# Side-Chain Edits at the Interface of a Nanobody and a Sporomusa DUF6385 Protein

## The target and its site

The target is a DUF6385 domain-containing protein from Sporomusa; the chain modelled here may be only one domain of it.

Target sequence: ADTALPISAATITPISASTALPISASAALPISATTITPISADTALPITTNGELLPVSVSLATTDVVFPSLTGITNGGPGFERQVLGLGQWTYGVVNASPSPNNAITYLQISPDGNNWIKDGATYTIAYNGTAALVAGVFLKYARVYYYAQDATNSAVTLNVFFQGNTVG

The binder is a nanobody, a single antibody domain that meets its target mainly through three loops, CDR1 to CDR3. Residues are numbered sequentially along each chain.

Starting nanobody: QVQLVEYGGGSVQAGGYLRLSCVASGSISSFNMMGWYRQAPGKERELVASITRGGGTDYADSVKGRFTISRDNAKNTVYLQMNSLKPEDTAVYYCAAQGAGPSGSTYWGQGTQVTVSS

The site is built largely from target loops. One runs from P68 to G72, another from N75 to R82, and a third from G114 to W117. Strand residues Q109, R144, Y146 and Y147 complete it. The surface is rich in proline and glycine, with F80 exposed near its centre and charge supplied by E81, R82 and R144.

In the starting model, CDR1 and CDR3 of the binder surround target P78, G79 and F80, while CDR2 lies over P68 and T71. No binding was measured: structures and outcomes alike are computed by a structure prediction model.

Each mutant is compared with the parent sequence, the best design so far. Its edits are carried forward only if it is predicted to bind better.

## Q98L and P102Y

Both edits fall in CDR3. Binder Q98 packs against target P78, G79 and F80. Binder P102 rests on Y146, and its backbone hydrogen-bonds to Q109 and R144. In this model, the pair renders the binder much less sticky toward the target. No reliable placement emerges for either new side chain. A plausible inference is that bulky tyrosine fits poorly where compact proline sat, though the edits are not separated.

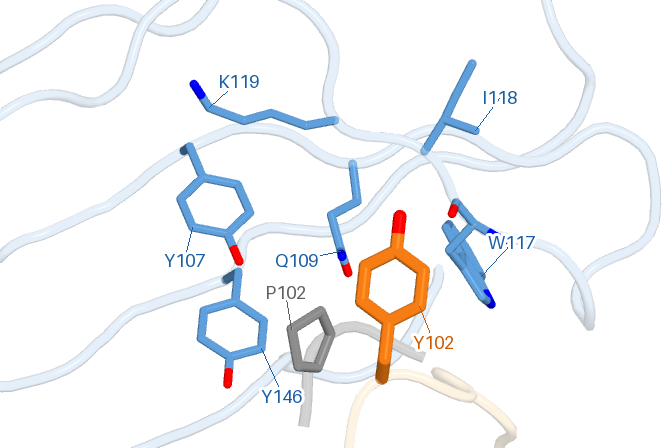
P102Y laid onto the earlier design's pose, with the old side chain gray, the new one orange and target residues, including Q109, W117 and Y146, blue. Here and below, any dashes link polar atoms that lie close in one sampled model; the description keeps to bonds found in a majority of the models.

## N32D, Q98R and P102Y

P102Y returns, now with a different partner at Q98 and an edit in CDR1. Binder N32 packs on target G77 and hydrogen-bonds through its side chain to Y147 and to the backbone of P78. My read on this mutant is a probable large loss in predicted affinity. The model gives no trustworthy contacts for the three replacements. Two of them introduce charge, which may suit this mostly uncharged patch poorly, but the loss cannot be assigned to any one edit.

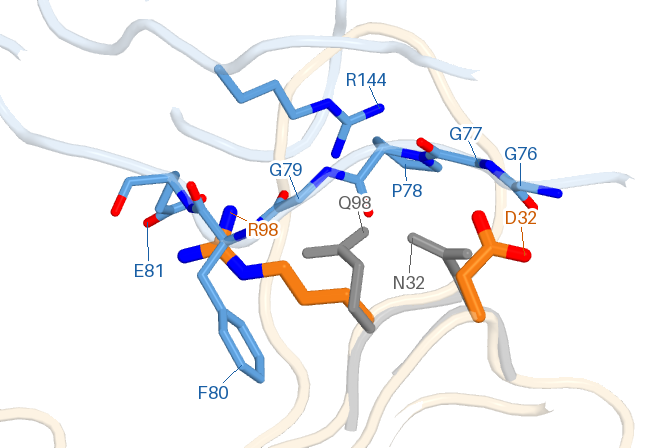
N32D and Q98R laid onto the earlier design's pose, near target G77, P78, F80, E81 and R144.

## T52I and G99R

In CDR2, the side chain of binder T52 hydrogen-bonds to the backbone of target T71. In CDR3, G99 only grazes P78. The modelled complex suggests that T52I with G99R, versus the parent sequence, loosens binding severely. The new interface is too uncertain to read. Isoleucine cannot replace threonine's side-chain hydrogen bond, which may contribute, as may the large charged arginine at a glycine position.

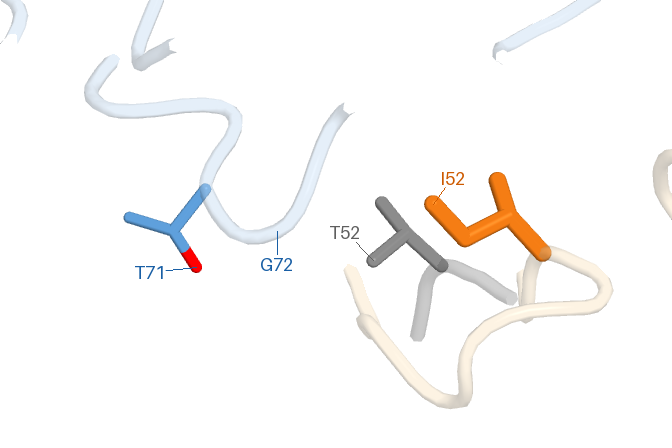
T52I in CDR2, with target T71 and G72.

## M34V, R53D and T106K

Binder M34 in CDR1 lightly touches target F80, and R53 in CDR2 lightly touches G76. T106, late in CDR3, packs on F80. The predicted affinity annotation for the three edits together is a decline from the parent sequence, plain rather than drastic. K106 still packs on F80 and adds a salt bridge with E81, an attraction between opposite charges. V34 and D53, however, hold no steady contact, and neighbouring M33 loses G79. The likely inference is that the salt bridge does not repay the other changes.

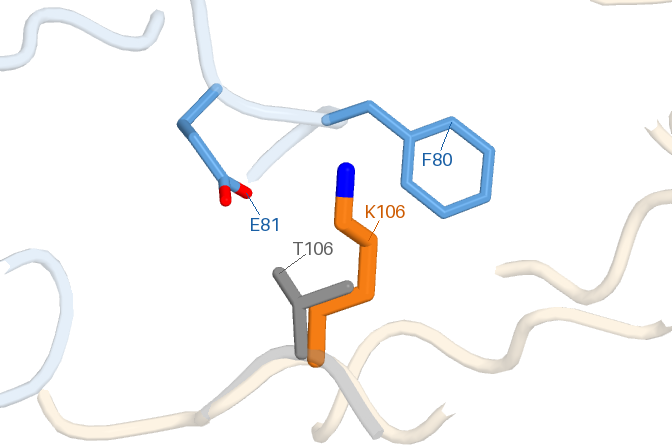
T106K in CDR3, with target F80 and E81.

## G101T, G104F and S105T

These edits add bulk along CDR3. Binder G101 brushes target P78, R144 and Y146; the backbone of G104 hydrogen-bonds to R144; S105 has no lasting contact. What is modelled here appears to impair binding heavily. None of the three new residues can be placed with confidence. Larger side chains may crowd a stretch that sits close to the target, but which one matters most is unresolved.

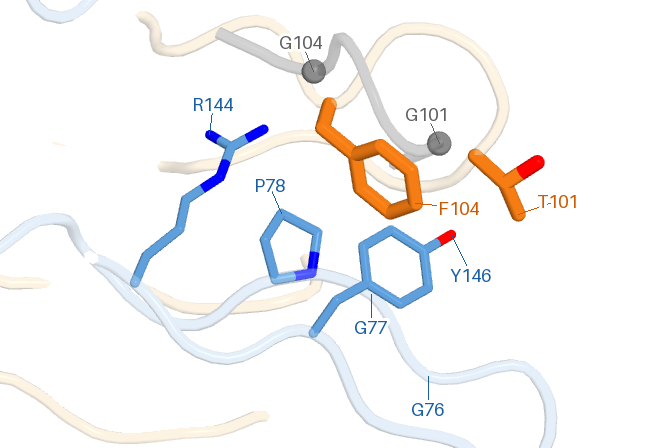
G104F and G101T in CDR3, with target G77, P78, R144 and Y146.

## R53L and G99L

Both positions start with slight contacts: binder R53 with target G76, and G99 with P78. In this model, the two leucines render the binder far less sticky toward the target. Neither leucine has a dependable position. Lost charge at 53 and added bulk at 99 are both possible causes, and the pair does not distinguish them.

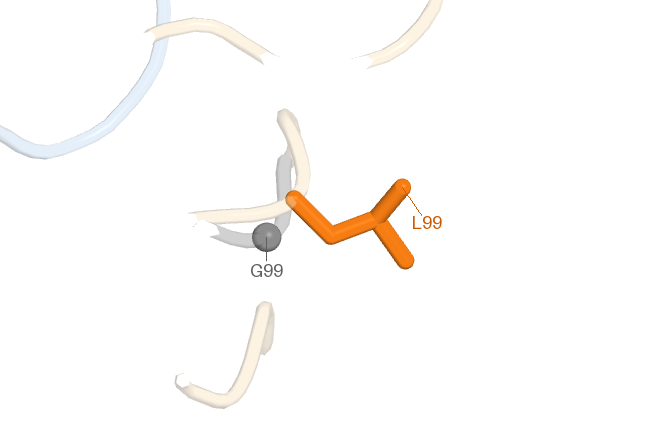
G99L in CDR3; no target residue is close enough to be drawn.

## D58G and Y59I

Here the edits sit at the end of CDR2. Binder D58 packs on target P68, while neighbouring Y59 makes no steady contact. My read on this pair is a probable gain in predicted affinity, and both edits enter the parent sequence. G58 keeps only a light touch on P68, and I59 still has no lasting contact. The contacts therefore do not explain the gain. Removing a charged side chain from beside a nonpolar proline may help, but that is only an inference.

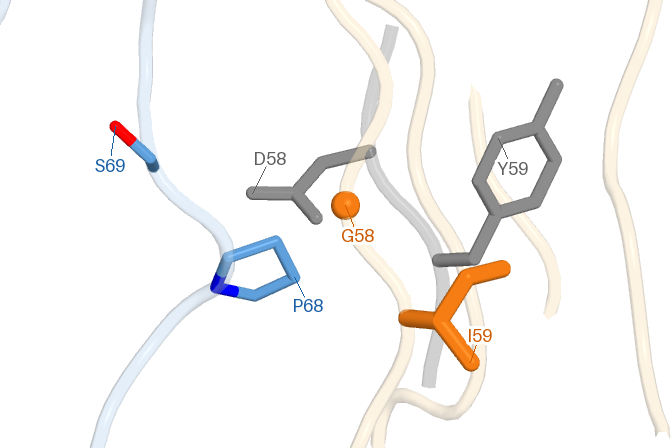
D58G and Y59I in CDR2, with target P68 and S69.

## R53I and G56P

In CDR2, binder R53 lightly touches target G76, and G56 lightly touches T71. The modelled complex suggests that the two edits, versus the parent sequence, loosen binding to the target, by a plain margin. P56 now packs on T71, but I53 reaches nothing steadily. T52 loses its hydrogen bond to the T71 backbone, and T106 loses F80. Bulk at 56 probably gains one contact at the expense of its neighbour's.

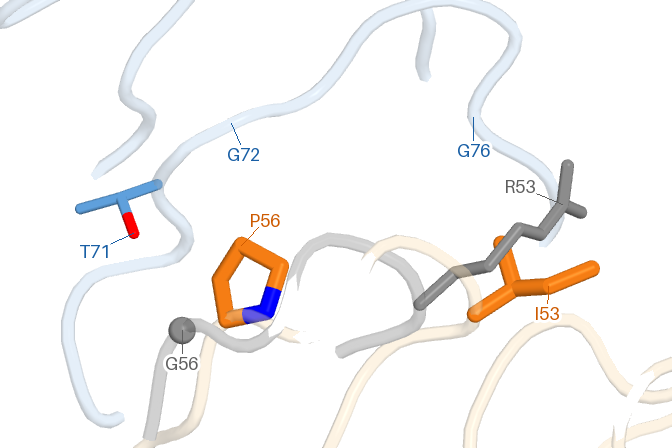
G56P and R53I in CDR2, with target T71, G72 and G76.

## I59L, A97M and G104W

Binder I59 has no steady contact, A97 touches target F80 lightly, and G104 offers its backbone hydrogen bond to R144. The predicted affinity annotation for this mutant is a steep decline from the parent sequence. W104 packs on G77, P78 and Y146, but the bond to R144 disappears and the whole pose shifts. N32 no longer packs on G77, and Q98 loses G79 and F80. L59 and M97 add only light contacts. The large tryptophan probably displaces more than it gains.

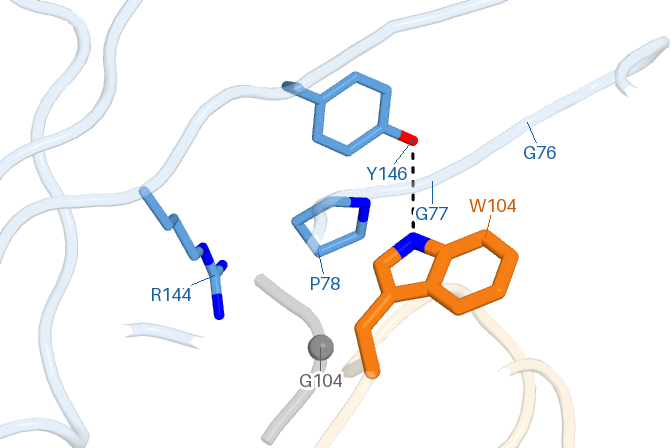
G104W in CDR3, with target G77, P78, R144 and Y146.

## A97L and G104V

The same two CDR3 positions now receive smaller hydrophobic side chains. In the parent, binder A97 grazes target F80, and the backbone of G104 bonds to R144. What is modelled appears to impair binding, plainly but not drastically. V104 keeps the R144 bond and packs on P78, while L97 still grazes F80. Elsewhere, Y37 gains a hydrogen bond to the E81 backbone, S50 packs on F80, and S105 bonds to N115. These contacts do not explain the predicted loss.

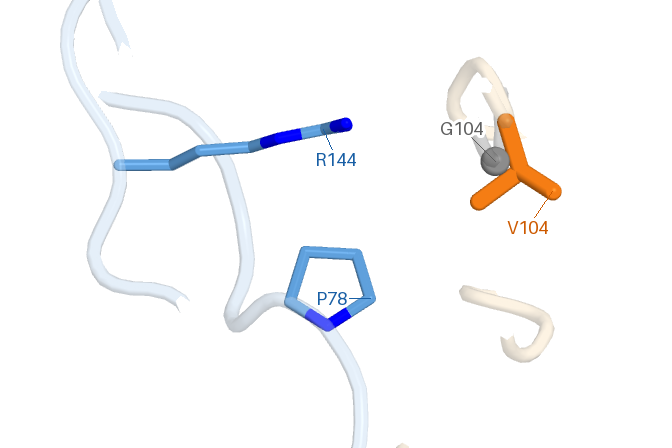
G104V in CDR3, with target P78 and R144.

## G54S and G56I

Two CDR2 glycines are replaced. Binder G54 lightly touches target G72, and G56 lightly touches T71. In this model, the edits render the binder much less sticky toward the target. S54 behaves as the glycine did. I56 packs on T71, yet T52 again loses its hydrogen bond to the T71 backbone. Bulk at 56 may disturb this neighbour, though that lost bond alone need not account for so large an effect.

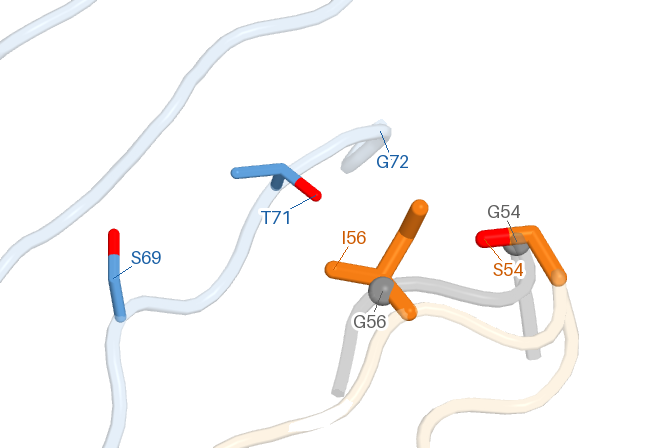
G56I and G54S in CDR2, with target S69, T71 and G72.

## M33L, S103N and S105G

Binder M33 in CDR1 packs on target G79 and F80. In CDR3, S103 brushes R144, and S105 has no steady contact. My read on this mutant is a probable gain in predicted affinity, so all three edits join the parent sequence. L33 keeps F80 and exchanges G79 for L70. The side chain of N103 hydrogen-bonds to the backbone of W117, and G105 lightly touches G114 and R144. The new polar bond may contribute, but the three edits share the credit.

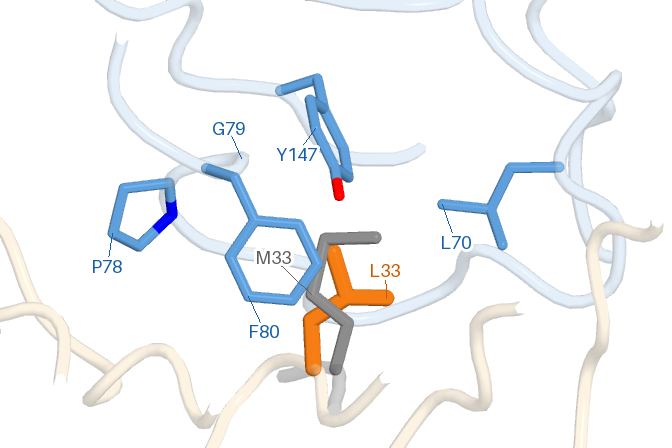
M33L in CDR1, with target L70, G79, F80 and Y147.

## G58M, G99Y and P102S

Binder G58 lightly touches target P68, S69 and L70, and G99 lightly touches P78. P102 retains its packing on Y146 and its backbone bonds to Q109 and R144. The modelled complex suggests that these edits, versus the parent sequence, loosen binding severely. No replacement settles into a credible position. Bulk at the two glycines is a possible cause, while the part played by P102S remains unknown.

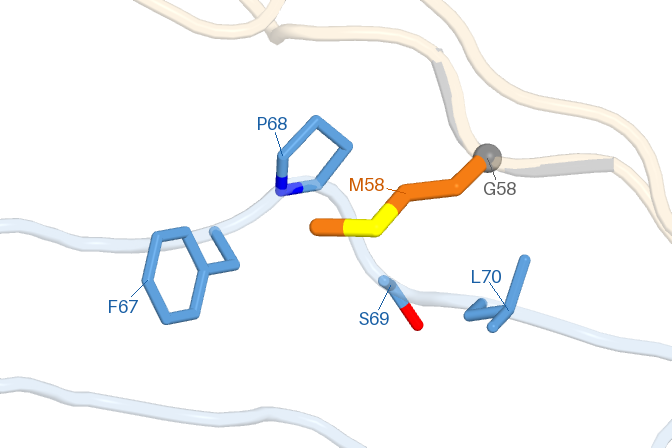
G58M laid onto the earlier design's pose, with target F67, P68, S69 and L70.

## N32D, Q98R and P102Y on the updated parent

This triple edit returns on the updated parent. Binder N32 now packs on target G76 and G77, with side-chain hydrogen bonds to Y147 and to the backbones of G77 and P78. Q98 and P102 keep their earlier roles. The predicted affinity annotation is again a large decline from the parent sequence.

This time the contacts can be read. D32 retains only light touches. R98 forms a salt bridge with E81 and a hydrogen bond to the G79 backbone, but its positive charge lies close to that of R144. Y102 keeps the backbone bonds, moves its packing to W117 and I118, and bonds to the K119 backbone. T106 gains a bond to E81, while L33 loses L70 and R53 loses its bond to the G76 backbone. The weakened contacts at 32 probably outweigh the additions.

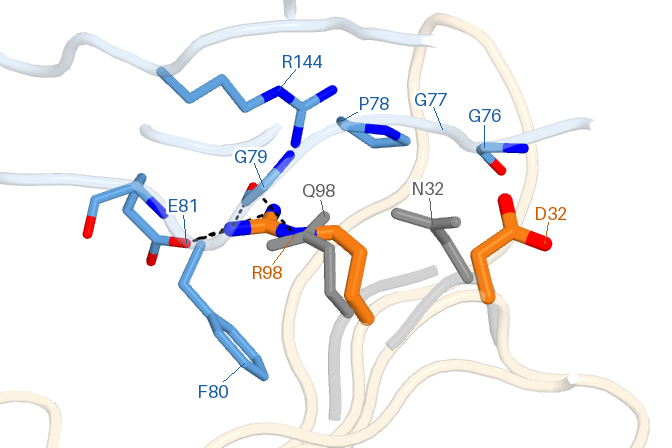
Q98R and N32D, with target G77, P78, G79, F80, E81 and R144.

## L33M, G35K and G104P

L33M restores the original CDR1 residue, while the parent's L33 packs on target L70 and F80. Binder G35 lightly touches F80, and the backbone of G104 bonds to R144. What is modelled appears to impair binding drastically. The resulting interface cannot be resolved. A long, charged lysine near aromatic F80 is a likely problem, but the contacts cannot separate it from the other edits.

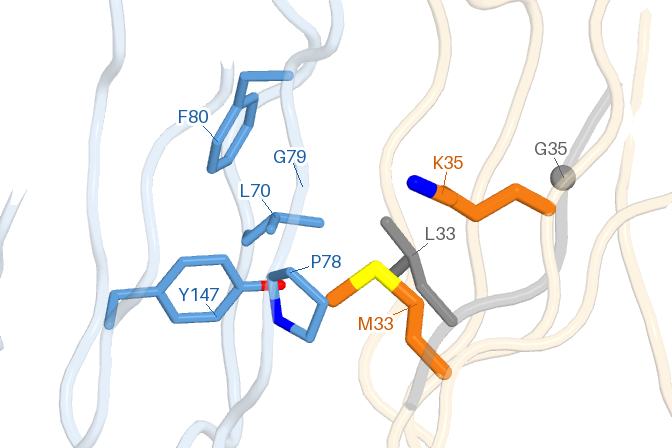
L33M and G35K in CDR1, with target L70, G79, F80 and Y147.

## R53L, T57I and A100L

In the updated parent, the side chain of binder R53 hydrogen-bonds to the backbone of target G76. T57 bonds to T71 through its own backbone, and A100 barely reaches P78. In this model, the three edits render the binder far less sticky toward the target. I57 preserves the backbone bonds, but L53 and L100 make no steady contact. N32 also loses its packing on G76 and G77 and its bond to the G77 backbone. Leucine cannot replace arginine's hydrogen bond, a probable part of the loss.

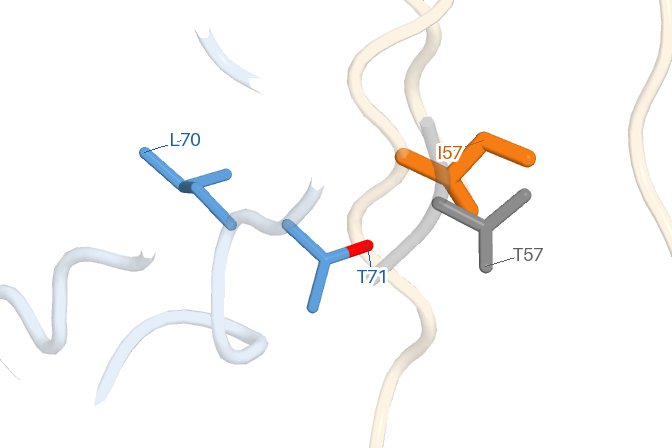
T57I in CDR2, with target L70 and T71.

## G101Y and T106P

Binder G101 lightly touches target P78, R144 and Y146, while T106 now packs on E81. My read on this CDR3 pair is a probable large loss in predicted affinity. Neither new residue has a reliable place. Tyrosine is much bulkier than glycine and may crowd the loop, though T106P could be equally responsible.

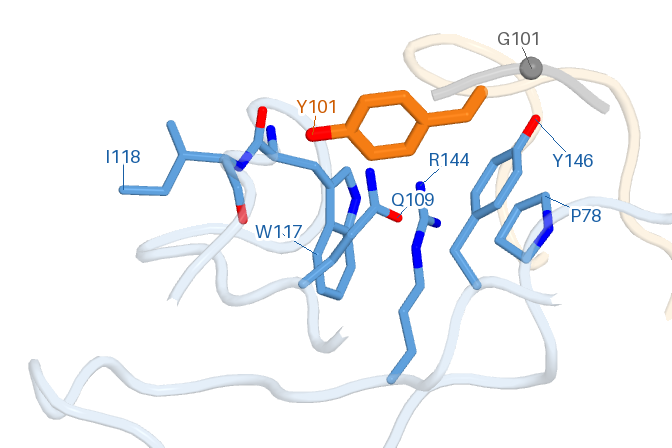
G101Y laid onto the earlier design's pose, with target P78, Q109, W117, R144 and Y146.

## G35F, G58Q and G99S

Three glycines are replaced. Binder G35 lies near target F80, G58 near P68, S69 and L70, and G99 near P78, all with light contacts. The modelled complex suggests that the edits, versus the parent sequence, loosen binding severely. No dependable contacts remain to be compared. Added size may be poorly tolerated here, but serine is small, so bulk at 99 is not a complete explanation.

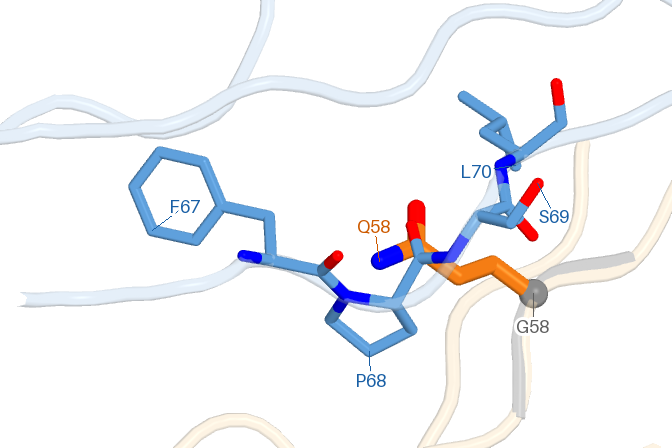
G58Q laid onto the earlier design's pose, with target F67, P68, S69 and L70.

## The resulting design

The best predicted design is the parent sequence that carries M33L, D58G, Y59I, S103N and S105G. It is predicted to bind better than the starting nanobody, with moderate confidence in its interface.

Final nanobody: QVQLVEYGGGSVQAGGYLRLSCVASGSISSFNLMGWYRQAPGKERELVASITRGGGTGIADSVKGRFTISRDNAKNTVYLQMNSLKPEDTAVYYCAAQGAGPNGGTYWGQGTQVTVSS

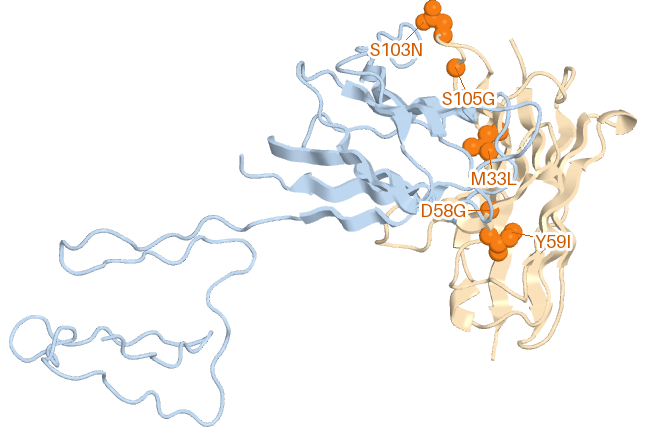
The whole final complex, with the target pale blue, the binder pale orange and the side chains that differ from the start shown as orange spheres.

## What this target wants from a binder

The predictions favor a compact, mostly uncharged surface around target P78, G79 and F80. Binder L33, Y37, L47, A96 and Q98 supply much of it, with L33 also reaching L70. Leucine at 33 belongs to a favorable group of edits, but its own effect is not isolated. At 98, neither leucine nor arginine is favored in the combinations tried.

Polar side chains serve best where they meet exposed target backbone. Binder N32 reaches G77 and P78, R53 reaches G76, and N103 reaches W117. The predictions favor keeping asparagine at 32 and arginine at 53; every mutant that changes either fares worse, always alongside other edits. In the framework, E44 pairs with target R82. A new salt bridge with E81 is no guarantee of a gain, since mutants carrying K106 or R98 still decline.

The binder's backbone matters too. T57 bonds to T71, P102 to Q109 and R144, and G104 to R144. The predictions favor proline at 102 and glycine at 104, although valine at 104 keeps its bond and belongs to a milder decline than phenylalanine, tryptophan or proline.

Finally, the predictions favor glycine at 35, 56, 58, 99 and 101. Most replacements there add bulk, and all come with other edits, so the warning is consistent but not proven for any single position. New contacts alone are a poor guide: a side chain may gain packing while its neighbours lose theirs.